# Designing a minibinder against a DUF551 domain

The binder covers a strongly acidic surface on its target, a DUF551 domain-containing protein. Aspartates and glutamates are spread across the strands and loops of this site, and one loop also offers a hydrophobic phenylalanine and valine. The 92-residue minibinder meets them with a sheet, a loop and its second helix.

Target sequence: MKWNKLTVRELTKEEQEEYGYETLWDGPLPELDEEVLVTYPLSSGEFVDTFIDTWVDFEVGLGFENTDNDVIYWMELPKYNGELDD

Starting binder: SPRRLRTAEDVIRFVRENDPDPRLRNVRVLMLAERDNVVGAILEDRRGDYWFLRVEYPAGDRSDDALPESYRVRRLEGRLPRPVRQYLRRNR

The predicted pose of the binder on its target:
């Protein structure tokens, strides 16, 4: 089981002029419109229960529809592959 | 009636005509942006909830009378996404 880590990175002044955004997600990104499992740490260090969210392009930047945190973890939803684990 | 969404009024008419949800009958447009063949909008309903509209047009068709290939409008849970909030701050 592999979780991907995303962090919010502030863009430099030069990058902001080139891209038009103030921040960018650093780390492996889901595919657009992909539903994935999501979790994130609270300030206590505890993680919230996992939930499903969708990675979208808001046309002014990328992000999850319903999750915003400086650090976010996601993983692909498991898919049945025709094999049963023992 | 379908036409390229250029203004808040275009967006309001579009959702009123194309989506059955009664909450979308009275919305205001907080954000309207276009990149390539996609128009994105953030709407606010009378209850103060936000919605994300995405309308996709045929690639390469920039005409005002282009017909959308698809659209999606979904209610957002909680506060506005970070990129939207940053956009609104820059454009207030």
């Amino acid at each position: 089981m592999k979780w991907n880590k995303l962090t919010v990175r502030e863009l430099t002044k030069e990058e902001q002029e080139e891209y038009g955004y103030e921040t960018l997600w650093d780390g492996p990104l889901p595919e657009l419109d992909e539903e994935v499992l999501v979790t994130y740490p609270l300030s206590s260090g505890e993680f919230v229960d996992t939930f499903i969210d969708t990675w979208v392009d808001f046309e002014v930047g990328l992000g999850f529809e319903n999750t915003d945190n400086d650090v976010i973890y996601w993983m692909e939803l498991p898919k049945y592959n025709g094999e049963l684990d023992d | 009636s379908p036409r390229r969404l250029r203004t808040a009024e275009d967006v309001i008419r579009f959702v009123r005509e194309n989506d059955p949800d009664p909450r979308l009958r009275n919305v205001r447009v907080l954000m309207l942006a276009e990149r390539d063949n996609v128009v994105g909008a953030i709407l606010e309903d009378r209850r103060g909830d936000y919605w994300f509209l995405r309308v996709e047009y045929p690639a390469g068709d920039r005409s005002d009378d282009a017909l959308p290939e698809s659209y999606r409008v979904r209610r957002l849970e909680g506060r506005l996404p970070r990129p939207v909030r940053q956009y609104l701050r820059r454009n207030r």

Every structure and binding outcome here comes from computation, and nothing has been measured. Each round edits the parent sequence, meaning the best design so far, and is compared with it.

Round 1. What happens when the binder takes Met31 to Asp, Val38 to Tyr and Arg89 to Lys? Prediction: the calculation strongly disfavors the set. In the parent sequence, Met31 and Val38 rest against target Val60 and Glu59, and Arg89 pairs with target Glu22. The variant cannot be placed reliably, so its contacts offer no explanation.

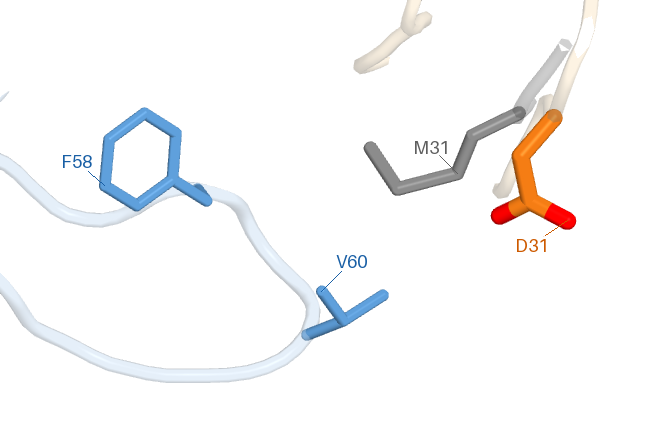
Met31 to Asp, overlaid on the earlier pose, with the old side chain gray, the new one orange, and target Phe58 and Val60 blue. Dashes in these pictures mark polar contacts in a single prediction; some don't hold up in repeat predictions, and the text doesn't count them.

Round 2. What does Arg90 to Glu do? Prediction: computed affinity decreases. Arg90, on the second helix, lies against target Glu22. A glutamate here brings two negative charges together, and their repulsion is the likely cost.

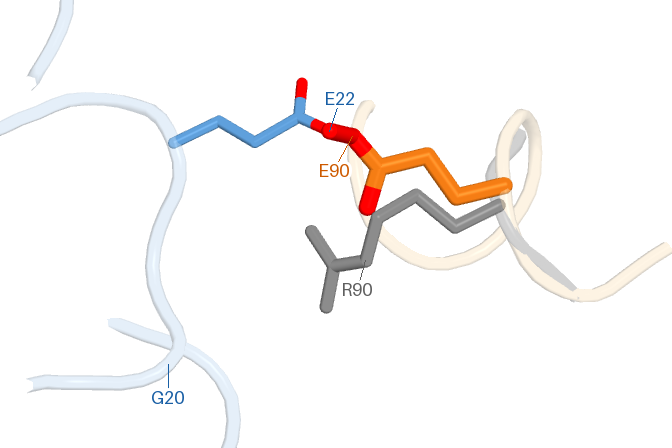
Arg90 to Glu, beside target Gly20 and Glu22.

Round 3. How do Phe52 to Tyr and Tyr87 to Trp fare? Prediction: modelled affinity is about the same, and neither edit is kept. On the third strand, Tyr52 retains the contact with target Phe58, touches Val56, and hydrogen bonds to Glu59 and the Asp57 backbone. Trp87 rests on target Val60 as the tyrosine does. The added contacts bring no net benefit in this pairing.

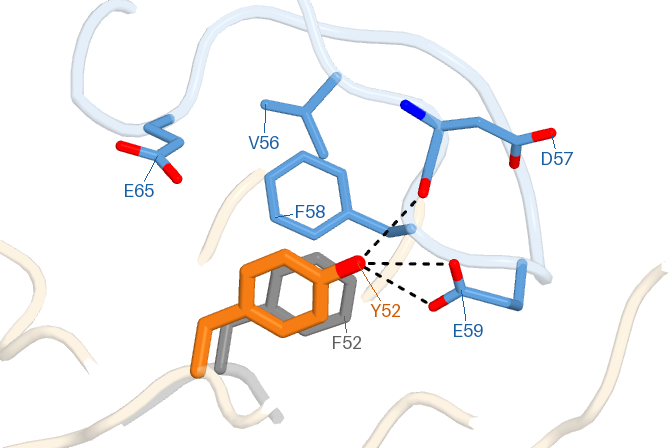
Phe52 to Tyr, among target Val56, Asp57, Phe58 and Glu59.

Round 4. What about Arg74 to Tyr with Arg89 to Asn? Prediction: the pair is disfavored by the calculation. On the fourth strand, Tyr74 replaces a salt bridge to target Glu65 with a hydrogen bond and packing, while Asn89 gives up the bridge to target Glu22. Losing two positive charges probably matters on so acidic a surface.

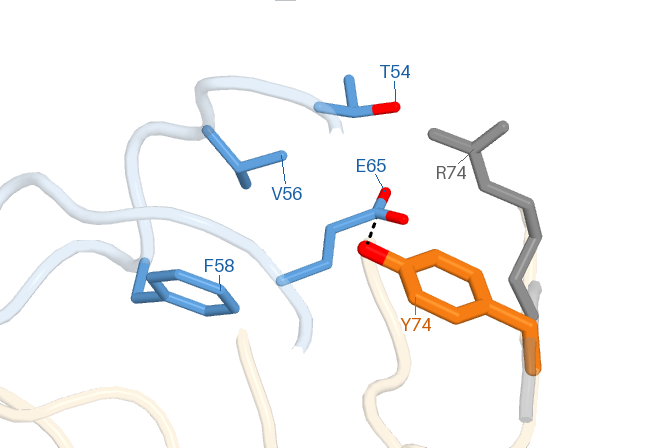
Arg74 to Tyr, near target Thr54, Val56, Phe58 and Glu65.

Round 5. What follows from Arg35 to His and Leu76 to Tyr? Prediction: expected affinity decreases sharply. In the parent sheet, Arg35 forms a salt bridge with target Asp57 and Leu76 leans on target Glu65. Histidine is shorter and mostly neutral, and tyrosine is bulkier, but no trustworthy complex emerges to show which matters.

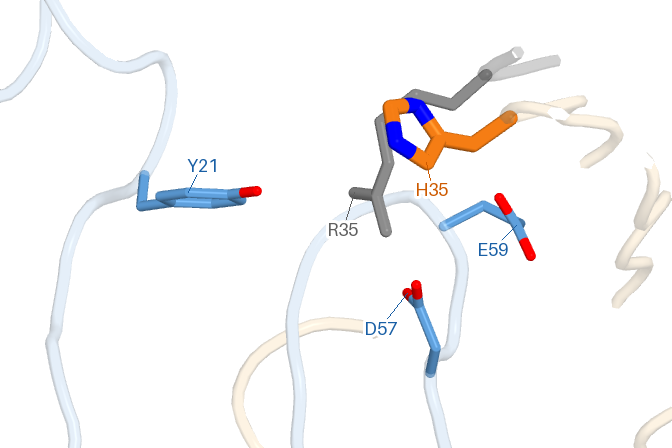
Arg35 to His, with target Tyr21, Asp57 and Glu59.

Round 6. How does the binder respond to Ala33 to Tyr and Arg54 to Tyr? Prediction: the calculation strongly disfavors them. Both strand positions only graze the target, Ala33 at its Glu59 and Val60, and Arg54 at its Asp33 and Glu59. Two large rings may not fit there, although the variant's placement is too uncertain to tell.

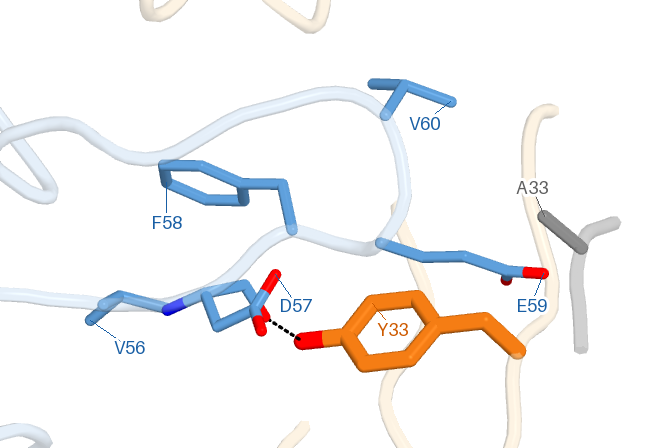
Ala33 to Tyr, alongside the target stretch from Val56 to Val60.

Round 7. What is the effect of Arg54 to Gly with Arg82 to Phe? Prediction: computed affinity decreases steeply. Arg82, early in the second helix, bridges target Asp68 and Asp70. Phe82 instead lies against target Val8, Arg9 and Glu10 with the binder docked differently, and Gly54 makes no lasting contact. The lost bridges plausibly contribute, but glycine could also loosen the sheet.

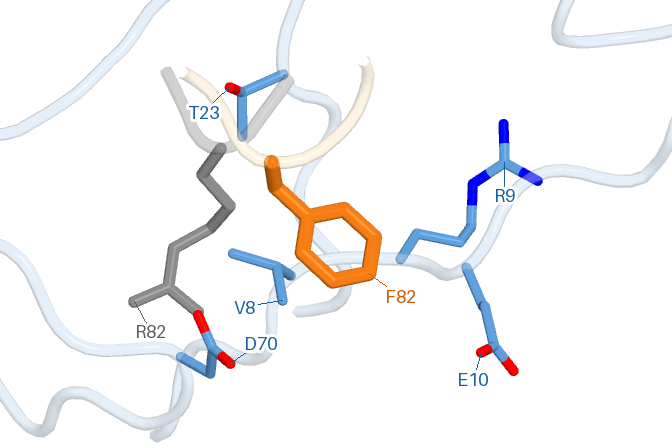
Arg82 to Phe, with the old binder overlaid on the new pose, near target Val8, Arg9, Glu10 and Asp70.

Round 8. Where do Val39 to Lys, Arg72 to Gly and Leu76 to Phe lead? Prediction: the trio is strongly disfavored by the calculation. In the parent sheet, Val39 brushes target Glu59, Arg72 pairs with target Asp33, and Leu76 meets target Glu65. With no dependable model of the new complex, the three effects cannot be separated.

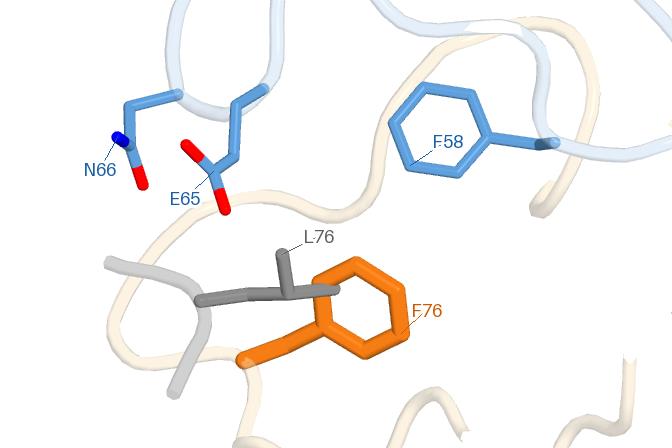
Leu76 to Phe, near target Phe58, Glu65 and Asn66.

Round 9. What does Glu77 to Gln do? Prediction: modelled affinity is essentially unchanged, so the starting binder remains the parent sequence. At the end of the fourth strand, either residue touches target Asn66 and hydrogen bonds to it through the binder's backbone. Such a bond needs no particular side chain, which may explain the tolerance.

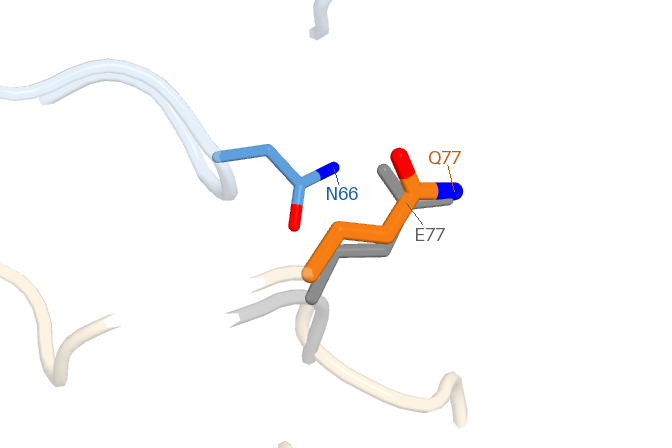
Glu77 to Gln, next to target Asn66.

Round 10. What about Glu77 to Gly with Arg79 to Asn? Prediction: computed affinity increases, and both edits enter the parent sequence. Gly77 keeps the backbone bond to target Asn66, while loop position 79 has no stable contact before or after. Elsewhere, binder Arg35 settles against target Glu59 and bonds to its backbone. The local contacts do not explain the gain, which may be indirect.

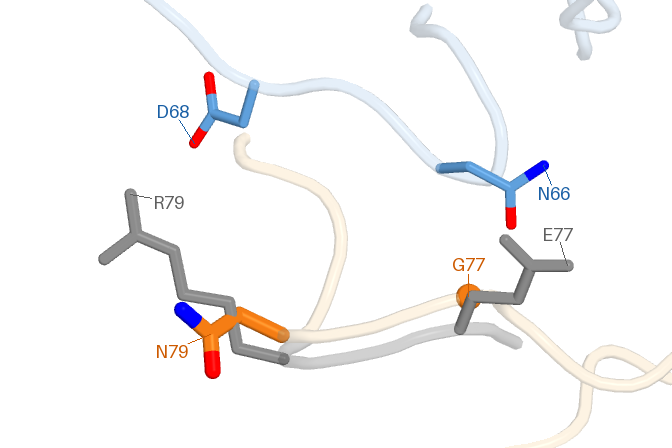
Glu77 to Gly and Arg79 to Asn, with target Asn66 and Asp68.

Round 11. How do Leu76 to Thr and Arg89 to Lys fare? Prediction: the calculation heavily disfavors the pair. Lys89 preserves the salt bridge to target Glu22, but Thr76 only skims target Glu65 and Asn66, and binder Arg35 loses its packing against target Glu59. Losing leucine's longer nonpolar side chain seems the likelier cause, though neither edit is tested alone.

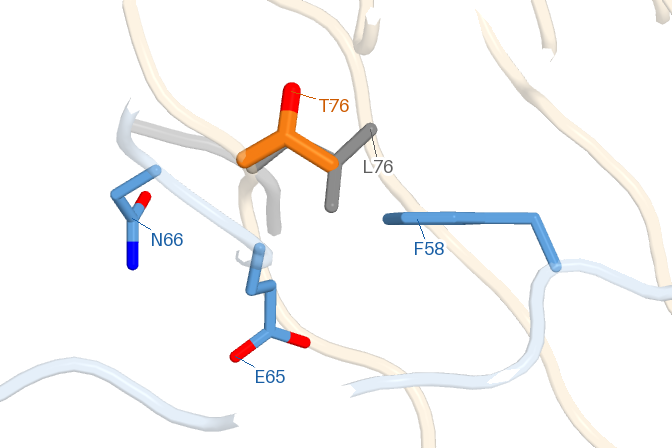
Leu76 to Thr, facing target Phe58, Glu65 and Asn66.

Round 12. What comes of Arg74 to Met? Prediction: expected affinity decreases. Methionine still reaches target Glu65 but cannot form a salt bridge. Binder Arg72 picks up a bridge to that glutamate, while binder Leu76 loses touch with it. Together with round 4, this suggests that position 74 needs charge as well as reach.

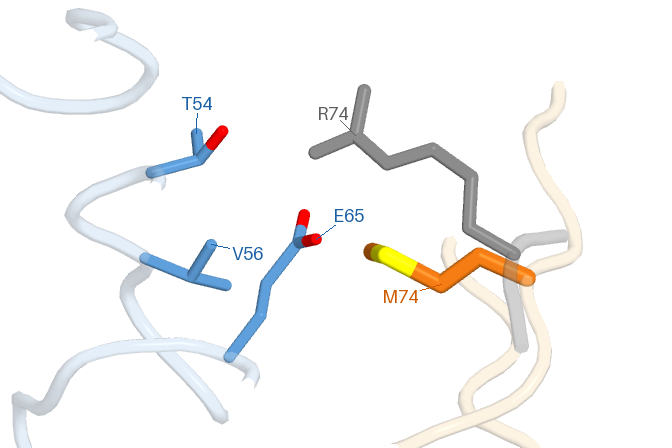
Arg74 to Met, beside target Thr54, Val56 and Glu65.

Round 13. What happens with Val84 to Trp? Prediction: computed affinity decreases sharply. Val84, on the second helix, sits against target Phe58. The variant has no reliable docked arrangement, but a reasonable inference is that tryptophan is too large for the space beside that ring.

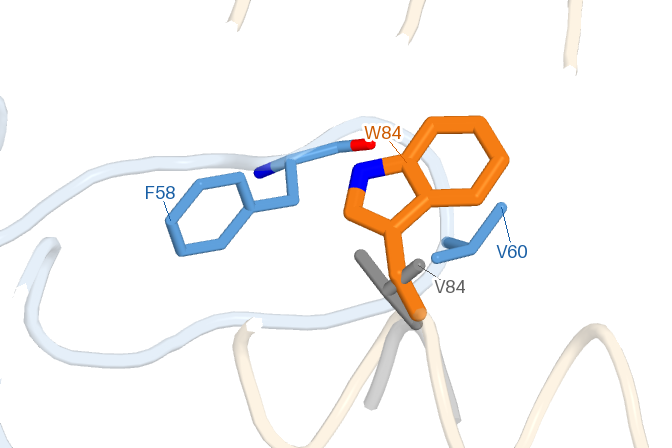
Val84 to Trp, with target Phe58 and Val60.

Round 14. What is the effect of Met31 to Phe and Arg85 to Asn? Prediction: the calculation disfavors them. On the first strand, Phe31 keeps the contact with target Val60 and adds Glu59. On the helix, Asn85 loses the salt bridge to target Asp68, and Arg89 loses its bridge to target Glu22. New bridges from binder Arg54 and Arg72 apparently do not compensate.

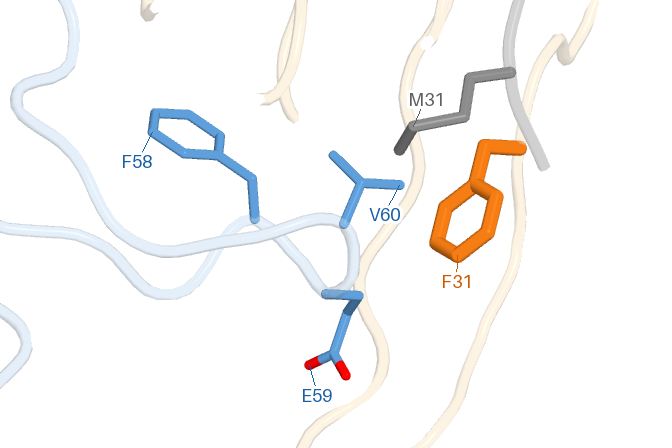
Met31 to Phe, near target Phe58, Glu59 and Val60.

Round 15. Where do Ala33 to Val, Phe52 to Tyr and Arg75 to Asp lead? Prediction: the set is favored by the calculation and joins the parent sequence. Val33 turns a glancing contact into packing against target Glu59 and Val60, and the Tyr52 hydroxyl bonds to the backbone of target Asp57. The backbones of Asp75 and Leu76 now bond to target Asn66, taking over from Gly77. Any of these could help, and since Tyr52 also appears in the neutral round 3, it cannot take the credit alone.

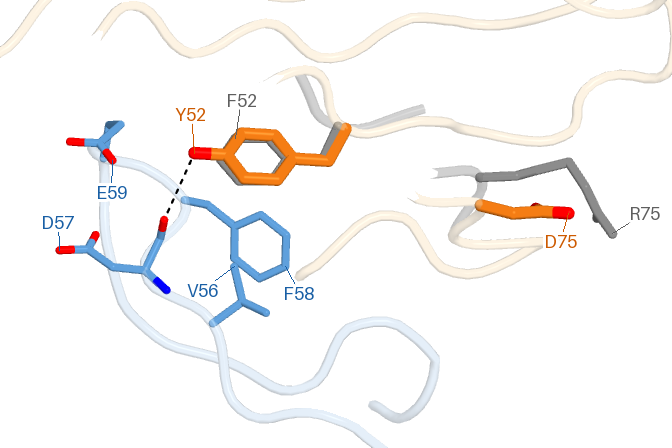
Phe52 to Tyr and Arg75 to Asp, with target Val56, Asp57, Phe58 and Glu59.

Round 16. What follows from Arg54 to Met, Arg85 to Ala and Arg90 to Val? Prediction: modelled affinity decreases. Arg54, which by now pairs with target Glu59, and Arg85, paired with target Asp68, give way to residues without lasting contacts. Val90 scarcely reaches target Glu22. Removing three positive charges probably weakens the attraction to the site.

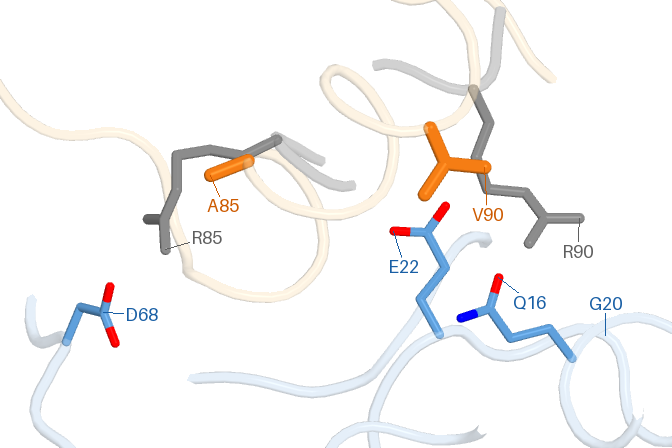
Arg90 to Val and Arg85 to Ala, with target Gln16, Gly20, Glu22 and Asp68.

Round 17. What does Gln86 to Ala do? Prediction: computed affinity increases greatly, and the edit is carried forward. Gln86 lies against target Glu22 and Thr23 and hydrogen bonds to the latter, whereas Ala86 touches target Glu10 and Glu22. Binder Pro83 now reaches target Thr23 and binder Tyr87 reaches target Glu22, although Arg89 loses its bridge there. The smaller side chain seems to let the helix sit closer, outweighing the lost polar contacts.

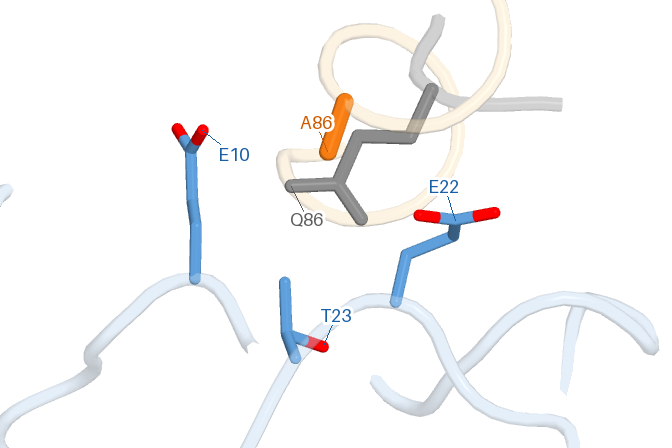
Gln86 to Ala, among target Glu10, Glu22 and Thr23.

Round 18. How do Gly40 to Ala, Pro81 to Arg and Pro83 to Leu fare? Prediction: they are strongly disfavored by the calculation. Arg81 loses the loop proline's contact with target Phe58. Pro83 nestles among target Thr23, Val60, Gly61 and Leu62, of which Leu83 keeps only Gly61. Ala40, on the second strand, makes no stable contact, and the binder shifts. The compact, rigid prolines may be important for the fit.

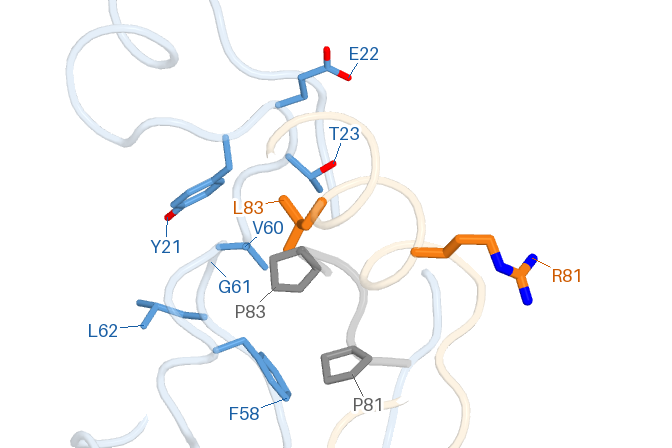
Pro83 to Leu and Pro81 to Arg, with target Thr23, Phe58, Val60, Gly61 and Leu62.

Round 19. What about Val38 to His, Asn79 to Lys and Pro83 to Thr? Prediction: expected affinity decreases steeply. His38 trades packing against target Glu59 for a hydrogen bond. Asn79, which by now bonds to the backbone of target Glu65 and touches its Asn66 and Thr67, becomes a lysine that only brushes target Asp68. Thr83 bonds to the backbones of target Val60 and Gly61 but leaves Thr23 and Leu62. The new hydrogen bonds apparently do not repay the lost fit.

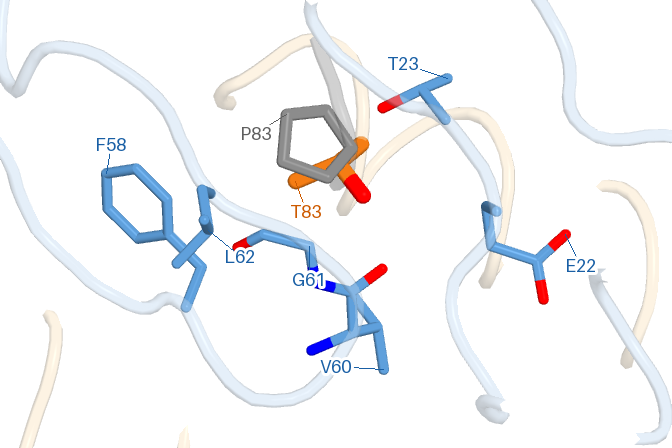
Pro83 to Thr, near target Thr23, Phe58, Val60, Gly61 and Leu62.

The best design overall comes from round 17. It carries Ala33 to Val, Phe52 to Tyr, Arg75 to Asp, Glu77 to Gly, Arg79 to Asn and Gln86 to Ala. Its predicted affinity is far above that of the starting binder, and its interface is modelled with confidence.

Final binder: SPRRLRTAEDVIRFVRENDPDPRLRNVRVLMLVERDNVVGAILEDRRGDYWYLRVEYPAGDRSDDALPESYRVRDLGGNLPRPVRAYLRRNR

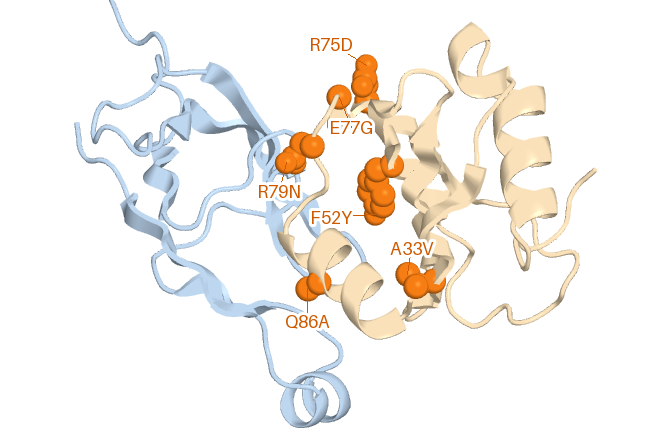
The whole final complex, with the target pale blue, the binder pale orange, and side chains that differ from the start as orange spheres.

Against this target, the predictions favor a close nonpolar fit around the loop bearing its Phe58 and Val60. Binder Tyr52, Pro81 and Val84 meet the phenylalanine, while Met31, Val33, Pro83 and Tyr87 meet the valine. The clearest single gain is a small side chain at binder position 86. Along the fourth strand, the favored design bonds to target Asn66 through the backbone at positions 75 and 76, and keeps leucine at 76.

Around that core, the predictions favor positive charge. Binder Arg74 pairs with target Glu65 and Arg90 with target Glu22, and single edits support keeping both. Arg82 bridges target Asp68 and Asp70, and Arg85 shares Asp68, though the evidence for these two comes from combined edits.

The calculations argue against an acid at binder position 90, a neutral residue at 74 and a bulky ring at 84. Every combination that replaces Leu76 or Pro83 is also strongly disfavored, so both are best left in place, even where a substitute offers extra hydrogen bonds.